# Remodelling a Two-Helix Binding Face: A Minibinder against a DUF3572 Family Protein

The target is a DUF3572 family protein from the bacterium *Martelella*; the sequence shown may be only one domain of it.

Target sequence: MQHFQKETEKTAPDEDLAIAILVWLSNEPDMLNRFCALSGVEAGQLRALTEDPGFERAMIGFIAGHEPTLMAFCNDNGIAPETISRAWQKLEYGEGSGR

The site lies on target helices. Ile19, Leu22, Val23, Leu32 and Leu46 give it a greasy character, Asp16 and Asp30 add negative charge, Arg47 adds positive charge, and Ser26, Asn27 and Thr50 offer polar groups. The binder is a 94-residue minibinder that meets this surface with its helices 2 and 3 and the loop between them.

Starting binder: MITFKELKKIAENLDKRIEKIEKKRNSKKLTKKELKKIKKEEKKVKKDIKTFYRYLKKLAKERARQKALSEEFIEFIISFGQKFGRIAKRWSSR

Folding the sequences together gives this model.
Amino acid sequence: MQHFQKETEKTAPDEDLAIAILVWLSNEPDMLNRFCALSGVEAGQLRALTEDPGFERAMIGFIAGHEPTLMAFCNDNGIAPETISRAWQKLEYGEGSGR
Amino acid sequence: MITFKELKKIAENLDKRIEKIEKKRNSKKLTKKELKKIKKEEKKVKKDIKTFYRYLKKLAKERARQKALSEEFIEFIISFGQKFGRIAKRWSSR
Repeated sequence: MQHFQKETEKTAPDEDLAIAILVWLSNEPDMLNRFCALSGVEAGQLRALTEDPGFERAMIGFIAGHEPTLMAFCNDNGIAPETISRAWQKLEYGEGSGR
Repeated sequence: MITFKELKKIAENLDKRIEKIEKKRNSKKLTKKELKKIKKEEKKVKKDIKTFYRYLKKLAKERARQKALSEEFIEFIISFGQKFGRIAKRWSSR
């Protein structure tokens, strides 16, 4: 029988974005310090954060919540800011809201 | 495409080069010529740190897409990524 191989695989854009943000923060010590201060997450807790259900929300929310940070990340990674806005709207609207 | 093993070797090489530079800088017997040579070596290492981050970013996206973000790979991002980012910033400020 046939199986569909084609549609796949830009499938987890929020996960891709969250990891890209983590790598970017590792290269940006001032931004990483700001993330930790705002979130209350210590540097030693970052590994546990990547397994936390809130990881994508924490990373994408940090970037989306400050326009200079959003622009810096998007420019460094070749990502349209609208991609971040859509991902953030999905996290606010689609996942826990119940609307 | 670079593998995680290859990227680990690049990180270990950078780490050794950083240690050598830091030891030279901590010497109190540096001439002006030696300091200029050390700054030139720092500039080369900073360039190679930027290349490391380009590779890390590409590999991280590939592994995320494939659902292959192992604990070891995440630890690598956090440990070496933070270390090299802090070093590059410190050397740019002196």

Both the structures and the changes in binding described here are computed by a model that scores predicted interfaces; none is measured. Each mutant is built on the incumbent, the best design so far, and takes its place only if it is predicted to bind better. Otherwise its replacements are dropped.

1. The first mutant combines A64V, on helix 2, with E75K, on helix 3. Relative to the incumbent, the pair makes the predicted interaction with the target far weaker. In the incumbent, Ala64 packs against the target's Asp16 and Ile19, and Glu75 forms a salt bridge with its Arg47. The model places neither new side chain reliably. Lysine at 75 would set positive charge near Arg47, a likely handicap, but the two effects are not separated.

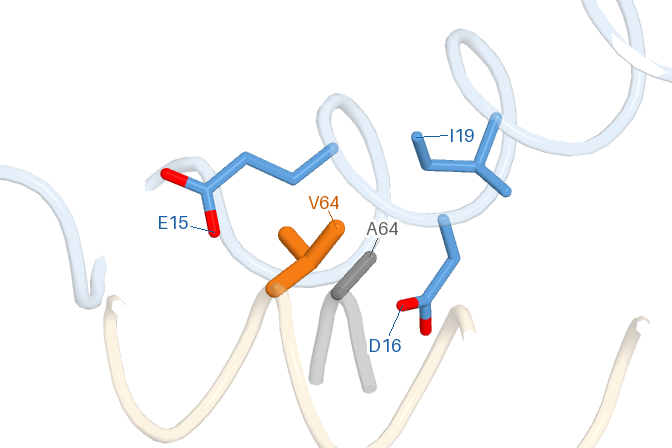
A64V in close-up: the old side chain is gray, the new one orange, and the target's Glu15, Asp16 and Ile19 are blue. These views use one predicted model apiece and draw its polar contacts as dashes; the text goes by what most predictions agree on, which may be fewer bonds.

2. The next mutant carries I74V and I78L, both on helix 3. Owing to these replacements, the predicted complex changes little, staying about as strong as before, and the incumbent is kept. Val74 still packs on the target's Arg47 and Thr50, while Leu78 keeps Leu46 and Arg47 and adds Leu22. Elsewhere, binder Arg86 gains packing on Pro29 and binder Lys67 loses its salt bridge with Glu15. Exchanging one aliphatic side chain for another probably preserves the character of the contact.

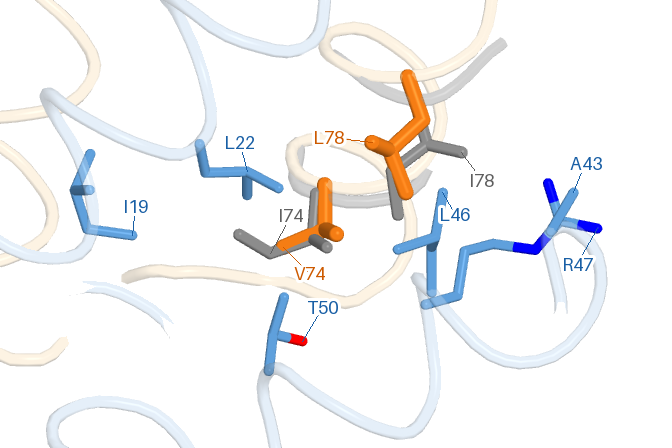
I78L and I74V beside the target's Ile19, Leu22, Ala43, Leu46, Arg47 and Thr50.

3. A60W puts a large aromatic ring on helix 2. The model suggests that this replacement leaves affinity for the target much lower than before. Ala60 makes only light contact with the target's Ile19 and Val23, and no dependable position emerges for Trp60. The likely reason is size: a small residue sits close to the target here, and tryptophan needs far more room.

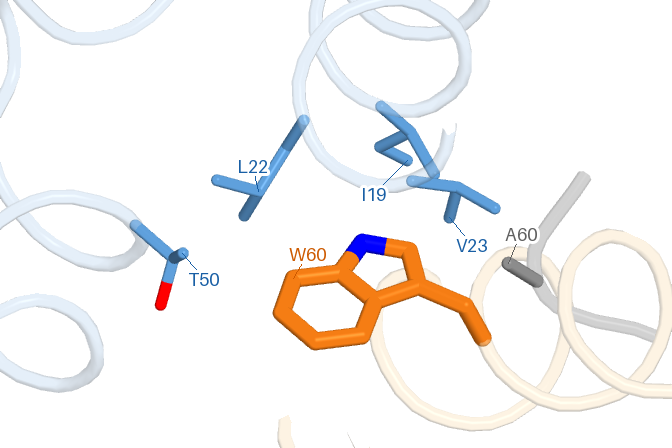
A60W, with the target's Ile19, Leu22, Val23 and Thr50.

4. E75Y returns to position 75 on helix 3, this time alone. Predicted affinity class for E75Y: compromised, plainly though not drastically. The incumbent's Glu75 pairs with the target's Arg47, whereas Tyr75 has no trustworthy placement. Tyrosine is neutral and cannot replace the salt bridge, which plausibly accounts for the loss.

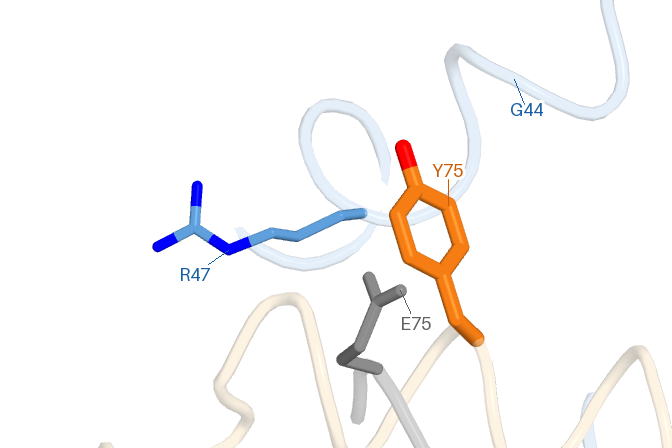
E75Y, with the target's Gly44 and Arg47.

5. L56W enlarges a hydrophobic residue on helix 2. Assuming the binder acquires this replacement, the complex with the target is predicted to be much less stable. Leu56 packs on the target's Val23, but the model cannot settle where Trp56 goes. Tryptophan is also hydrophobic, so its bulk, rather than any loss of greasiness, is the likelier problem.

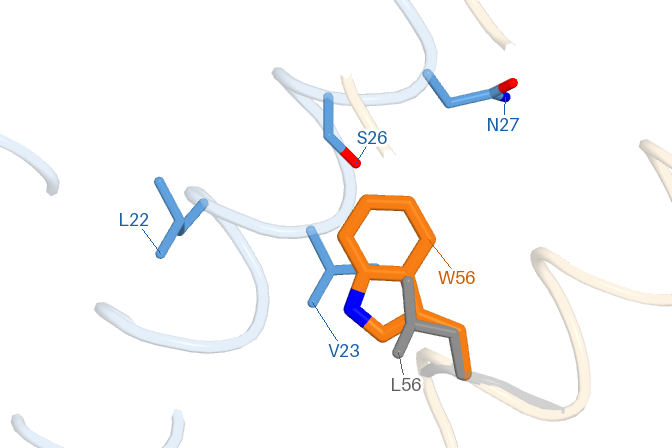
L56W laid onto the earlier design's pose, with the target's Leu22, Val23, Ser26 and Asn27.

6. I74M revisits position 74 on helix 3. Relative to the incumbent, it makes the predicted interaction with the target stronger, and the mutant becomes the new incumbent. Ile74 packs on the target's Arg47 and Thr50; Met74 keeps both and reaches Leu22 and Leu46 as well. Methionine's longer, flexible hydrophobic chain probably suits this patch. Other contacts shift too: binder Tyr53 gains a hydrogen bond to Asn27 and Arg86 packs on Pro29, while Lys67 loses its salt bridge with Glu15 and Leu69 its packing on Ile19.

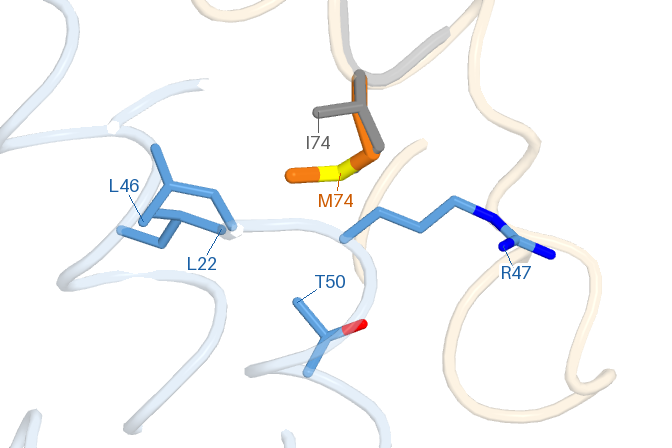
I74M, with the old binder laid onto the new pose and the target's Leu22, Leu46, Arg47 and Thr50.

7. On the updated incumbent, G81L and Q82L change two neighbours on helix 3. Owing to this pair, the predicted complex weakens severely. Gly81 lies lightly against the target's Ser26 and Asn27; Gln82 packs on Pro29 and Leu32, and its backbone hydrogen-bonds with that of Ser26. Neither leucine is placed with confidence. A side chain at 81 may crowd a close approach, though the pair cannot show which replacement does the harm.

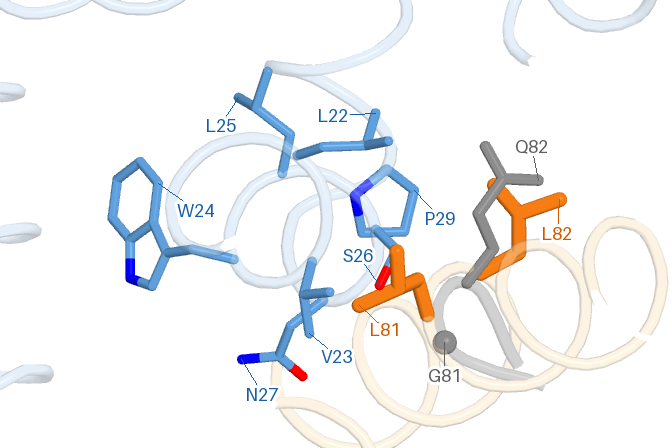
Q82L and G81L laid onto the earlier design's pose, with the target's Leu22, Val23, Trp24, Leu25, Ser26, Asn27 and Pro29.

8. This mutant joins S70Y, in the loop, to I77T, on helix 3. The model suggests that the two replacements leave affinity for the target far lower than before. In the incumbent, Ser70 just grazes the target's Arg47 and Ile77 just grazes Ser26. Both new side chains lack a reliable position. The slight starting contacts do not explain so large a loss, nor can it be assigned to either replacement.

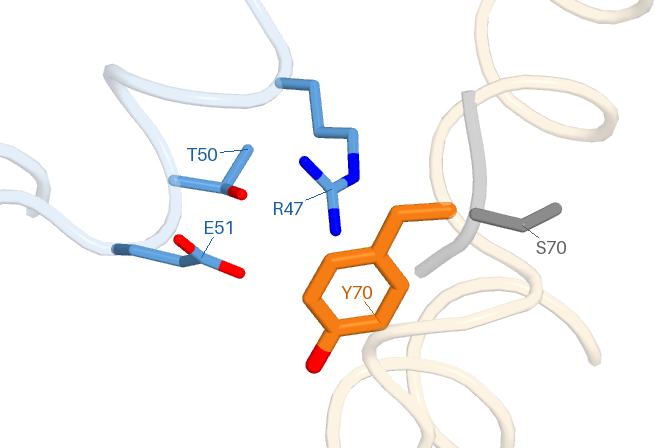
S70Y laid onto the earlier design's pose, with the target's Arg47, Thr50 and Glu51.

9. Y53L, on helix 2, is paired with K89S, near the end of helix 3. Predicted affinity class for the pair: severely compromised. Tyr53 packs on the target's Asn27 and hydrogen-bonds to it; Leu53 keeps only the packing. Lys89 forms a salt bridge with Asp30, while Ser89 finds no lasting partner. Lost polar and charged contacts fit the result, but their shares remain unknown.

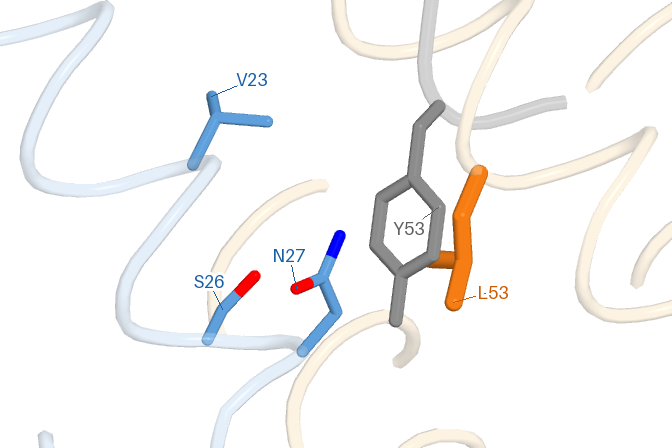
Y53L, with the target's Val23, Ser26 and Asn27.

10. Q82M tests position 82 on helix 3 by itself. Assuming the binder acquires this replacement, the complex with the target is predicted to be less stable. Met82 keeps the backbone hydrogen bond with the target's Ser26 and the packing on Leu32, but gives up Pro29. That lost packing may contribute, although new contacts from binder Leu69 to Ile19 and Ile77 to Val23 leave the picture mixed.

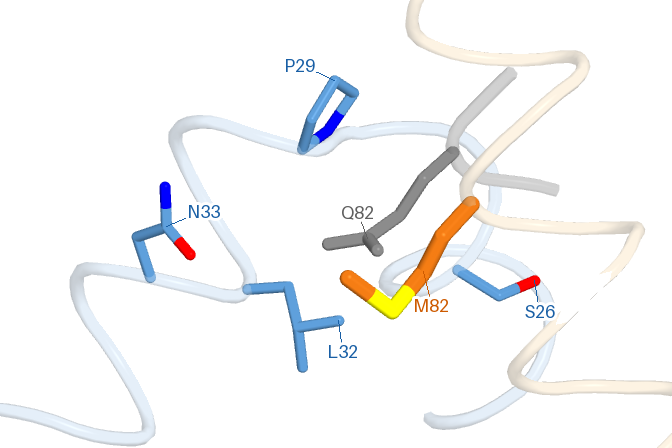
Q82M, with the target's Ser26, Pro29, Leu32 and Asn33.

11. R65N shortens a charged residue on helix 2. Relative to the incumbent, it makes the predicted interaction with the target far weaker. Arg65 holds the target's Asp16 in a salt bridge; Asn65 merely brushes against it. Asparagine has no charge to offer the aspartate, which is probably the heart of the loss.

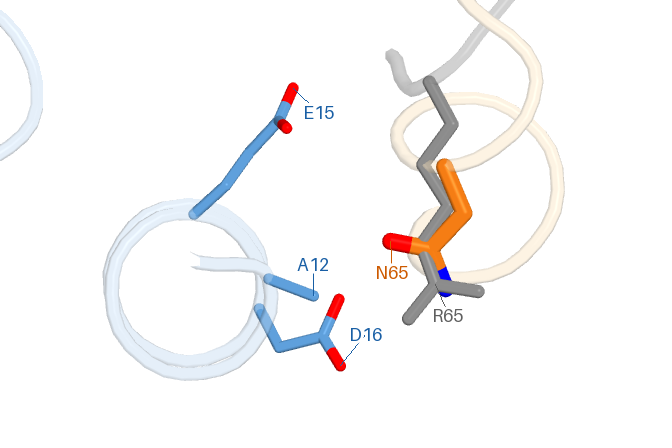
R65N, with the target's Ala12, Glu15 and Asp16.

12. I77Y places an aromatic residue at position 77 on helix 3. Owing to this replacement, the predicted complex weakens drastically. Ile77 touches the target's Ser26 only lightly, and Tyr77 receives no dependable placement. The lost contact is too small to explain the result, though tyrosine's extra size may be hard to accommodate.

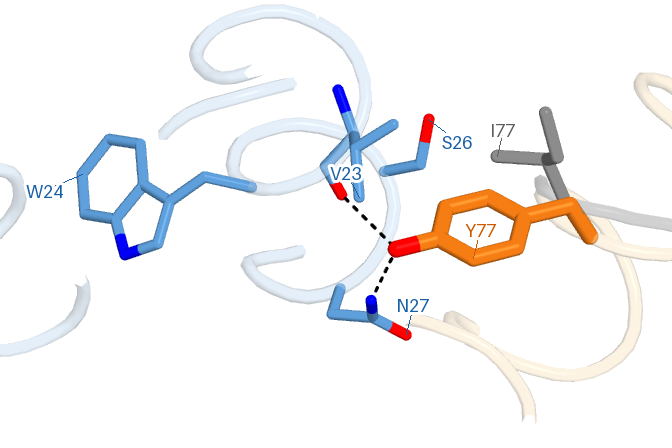
I77Y, with the target's Val23, Trp24, Ser26 and Asn27.

13. K61F and R65Q alter two residues on helix 2. The model suggests that together they leave affinity for the target far lower than before. Phe61 retains the packing of Lys61 on the target's Asp16 and Ile19 and adds Ala20. Gln65, however, only skims Pro13 and Asp16, where Arg65 made a salt bridge. The missing charge at 65 is the likelier cause, but the pair does not isolate it.

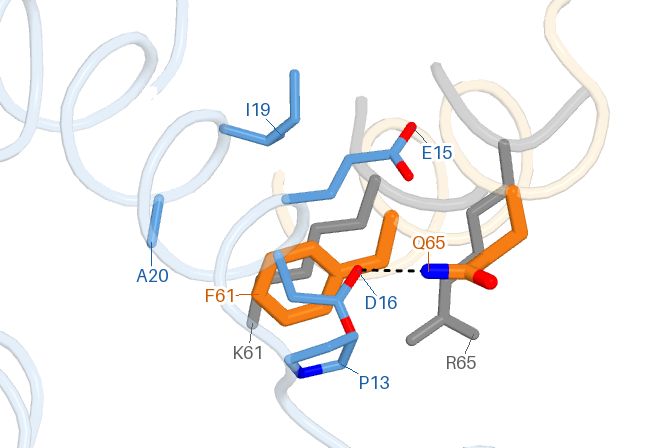
K61F and R65Q, with the target's Pro13, Glu15, Asp16, Ile19 and Ala20.

14. K61N, on helix 2, is combined with M74V, on helix 3. Predicted affinity class for the pair: severely compromised. Lys61 packs on the target's Asp16 and Ile19, whereas Asn61 makes only passing contact there. Val74 keeps Arg47 and Thr50 but loses Leu22 and Leu46. Both shorter side chains give up packing, so either or both may matter; a regained salt bridge between binder Lys67 and Glu15 does not compensate.

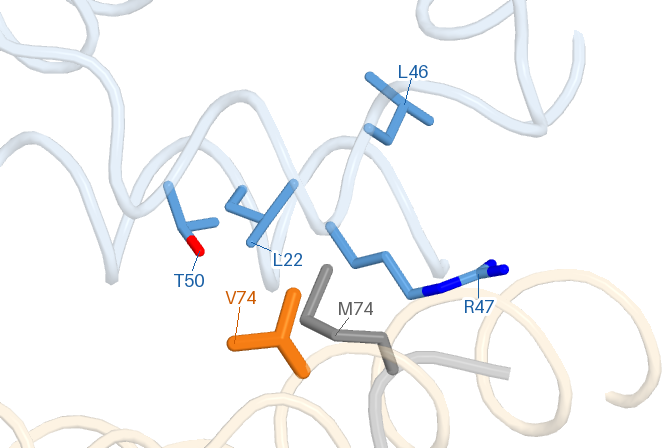
M74V, with the target's Leu22, Leu46, Arg47 and Thr50.

15. K61N now stands alone. Assuming the binder acquires it, the complex with the target is predicted to be much less stable. Asn61 again has only faint contact with the target's Asp16, Ile19 and Ala20 in place of the lysine's packing. Its short, neutral side chain offers neither the reach nor the positive charge of lysine beside Asp16, a plausible reason for the loss.

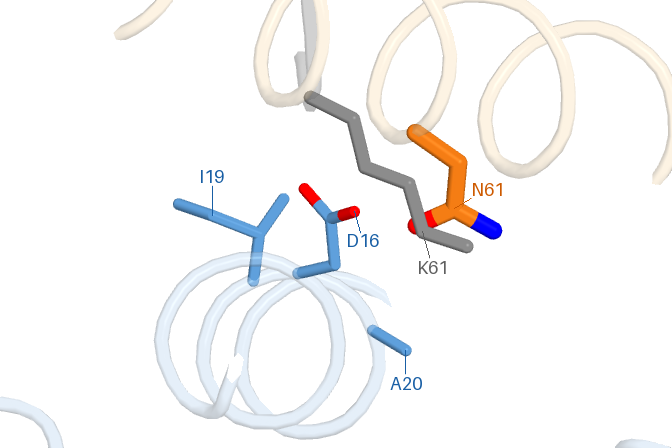
K61N, with the target's Asp16, Ile19 and Ala20.

16. A60K brings a long, charged side chain to position 60 on helix 2. Relative to the incumbent, it makes the predicted interaction with the target far weaker. Ala60 lies lightly against the target's Ile19 and Val23, and Lys60 cannot be placed with confidence. As with tryptophan, the added size is a likely obstacle.

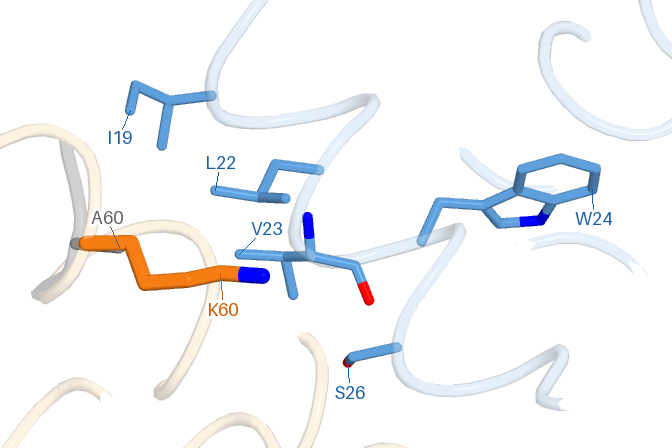
A60K laid onto the earlier design's pose, with the target's Ile19, Leu22, Val23, Trp24 and Ser26.

17. Y53M and A64K both fall on helix 2. Owing to this pair, the predicted complex strengthens greatly, and the mutant becomes the new incumbent. Met53 loses the tyrosine's hydrogen bond to the target's Asn27 but packs on Val23 as well as Asn27. Lys64 keeps Ala64's packing on Ile19, extends it to Thr50 and Phe55, and hydrogen-bonds to the backbone of Thr50. The backbone of binder Gly81 also gains a hydrogen bond to Asn27. Lysine's longer reach probably helps, but the gain belongs to the pair.

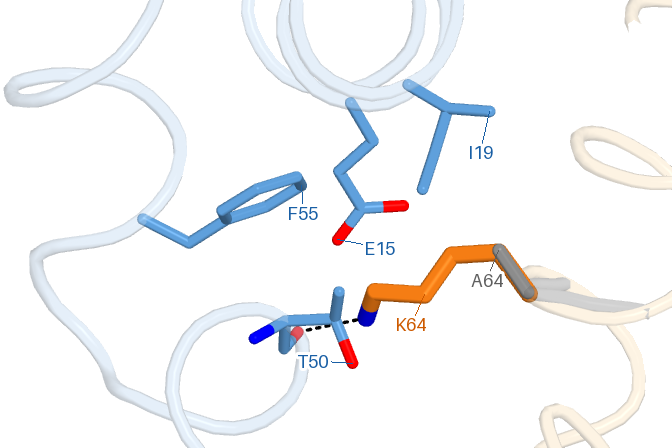
A64K, with the target's Glu15, Ile19, Thr50 and Phe55.

18. S92E adds negative charge near the end of helix 3. The model suggests that this replacement leaves affinity for the target about where it was, and the incumbent stands. Neither Ser92 nor Glu92 has a lasting contact with the target, which fits the lack of a clear effect.

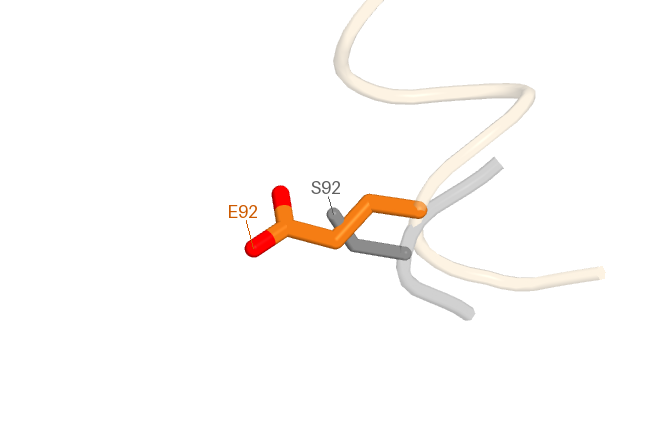
S92E, with no target residue close enough to be drawn.

The best design overall is therefore the mutant with Y53M and A64K, built on I74M. It is predicted to bind far better than the starting binder.

Final binder: MITFKELKKIAENLDKRIEKIEKKRNSKKLTKKELKKIKKEEKKVKKDIKTFMRYLKKLAKERKRQKALSEEFMEFIISFGQKFGRIAKRWSSR

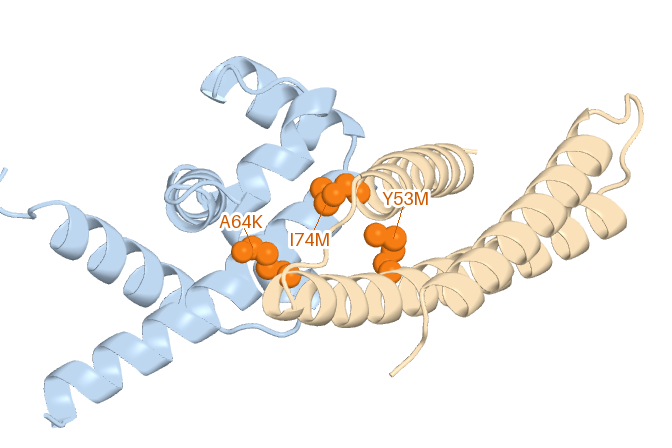
The whole final complex, with the target pale blue, the binder pale orange and the side chains that differ from the start shown as orange spheres.

What does this target want from a binder? The predictions favor positive charge near its acidic residues: Arg65 for Asp16, Lys61 packed over Asp16 and Ile19, and probably Lys89 for Asp30, though position 89 was changed only alongside another. They favor a flexible hydrophobic side chain at 74, where methionine covers Leu46, Arg47 and Thr50 in the final model, and leucine at 56 against Val23. Methionine at 53 and lysine at 64 succeed together, so their separate worth is open.

At 60, the predictions favor small alanine over both larger side chains tried. Glutamate at 75 is preferred to tyrosine, though its salt bridge with Arg47 is absent from the final model. Glutamine at 82 is preferred to methionine, and isoleucine at 77 to tyrosine, the latter without a clear explanation from contacts. Glycine at 81 is best left alone, since its only replacement came in a losing pair. The changes to avoid are bulk where the helices already sit close to the target, and short or neutral substitutes for the basic residues facing Asp16.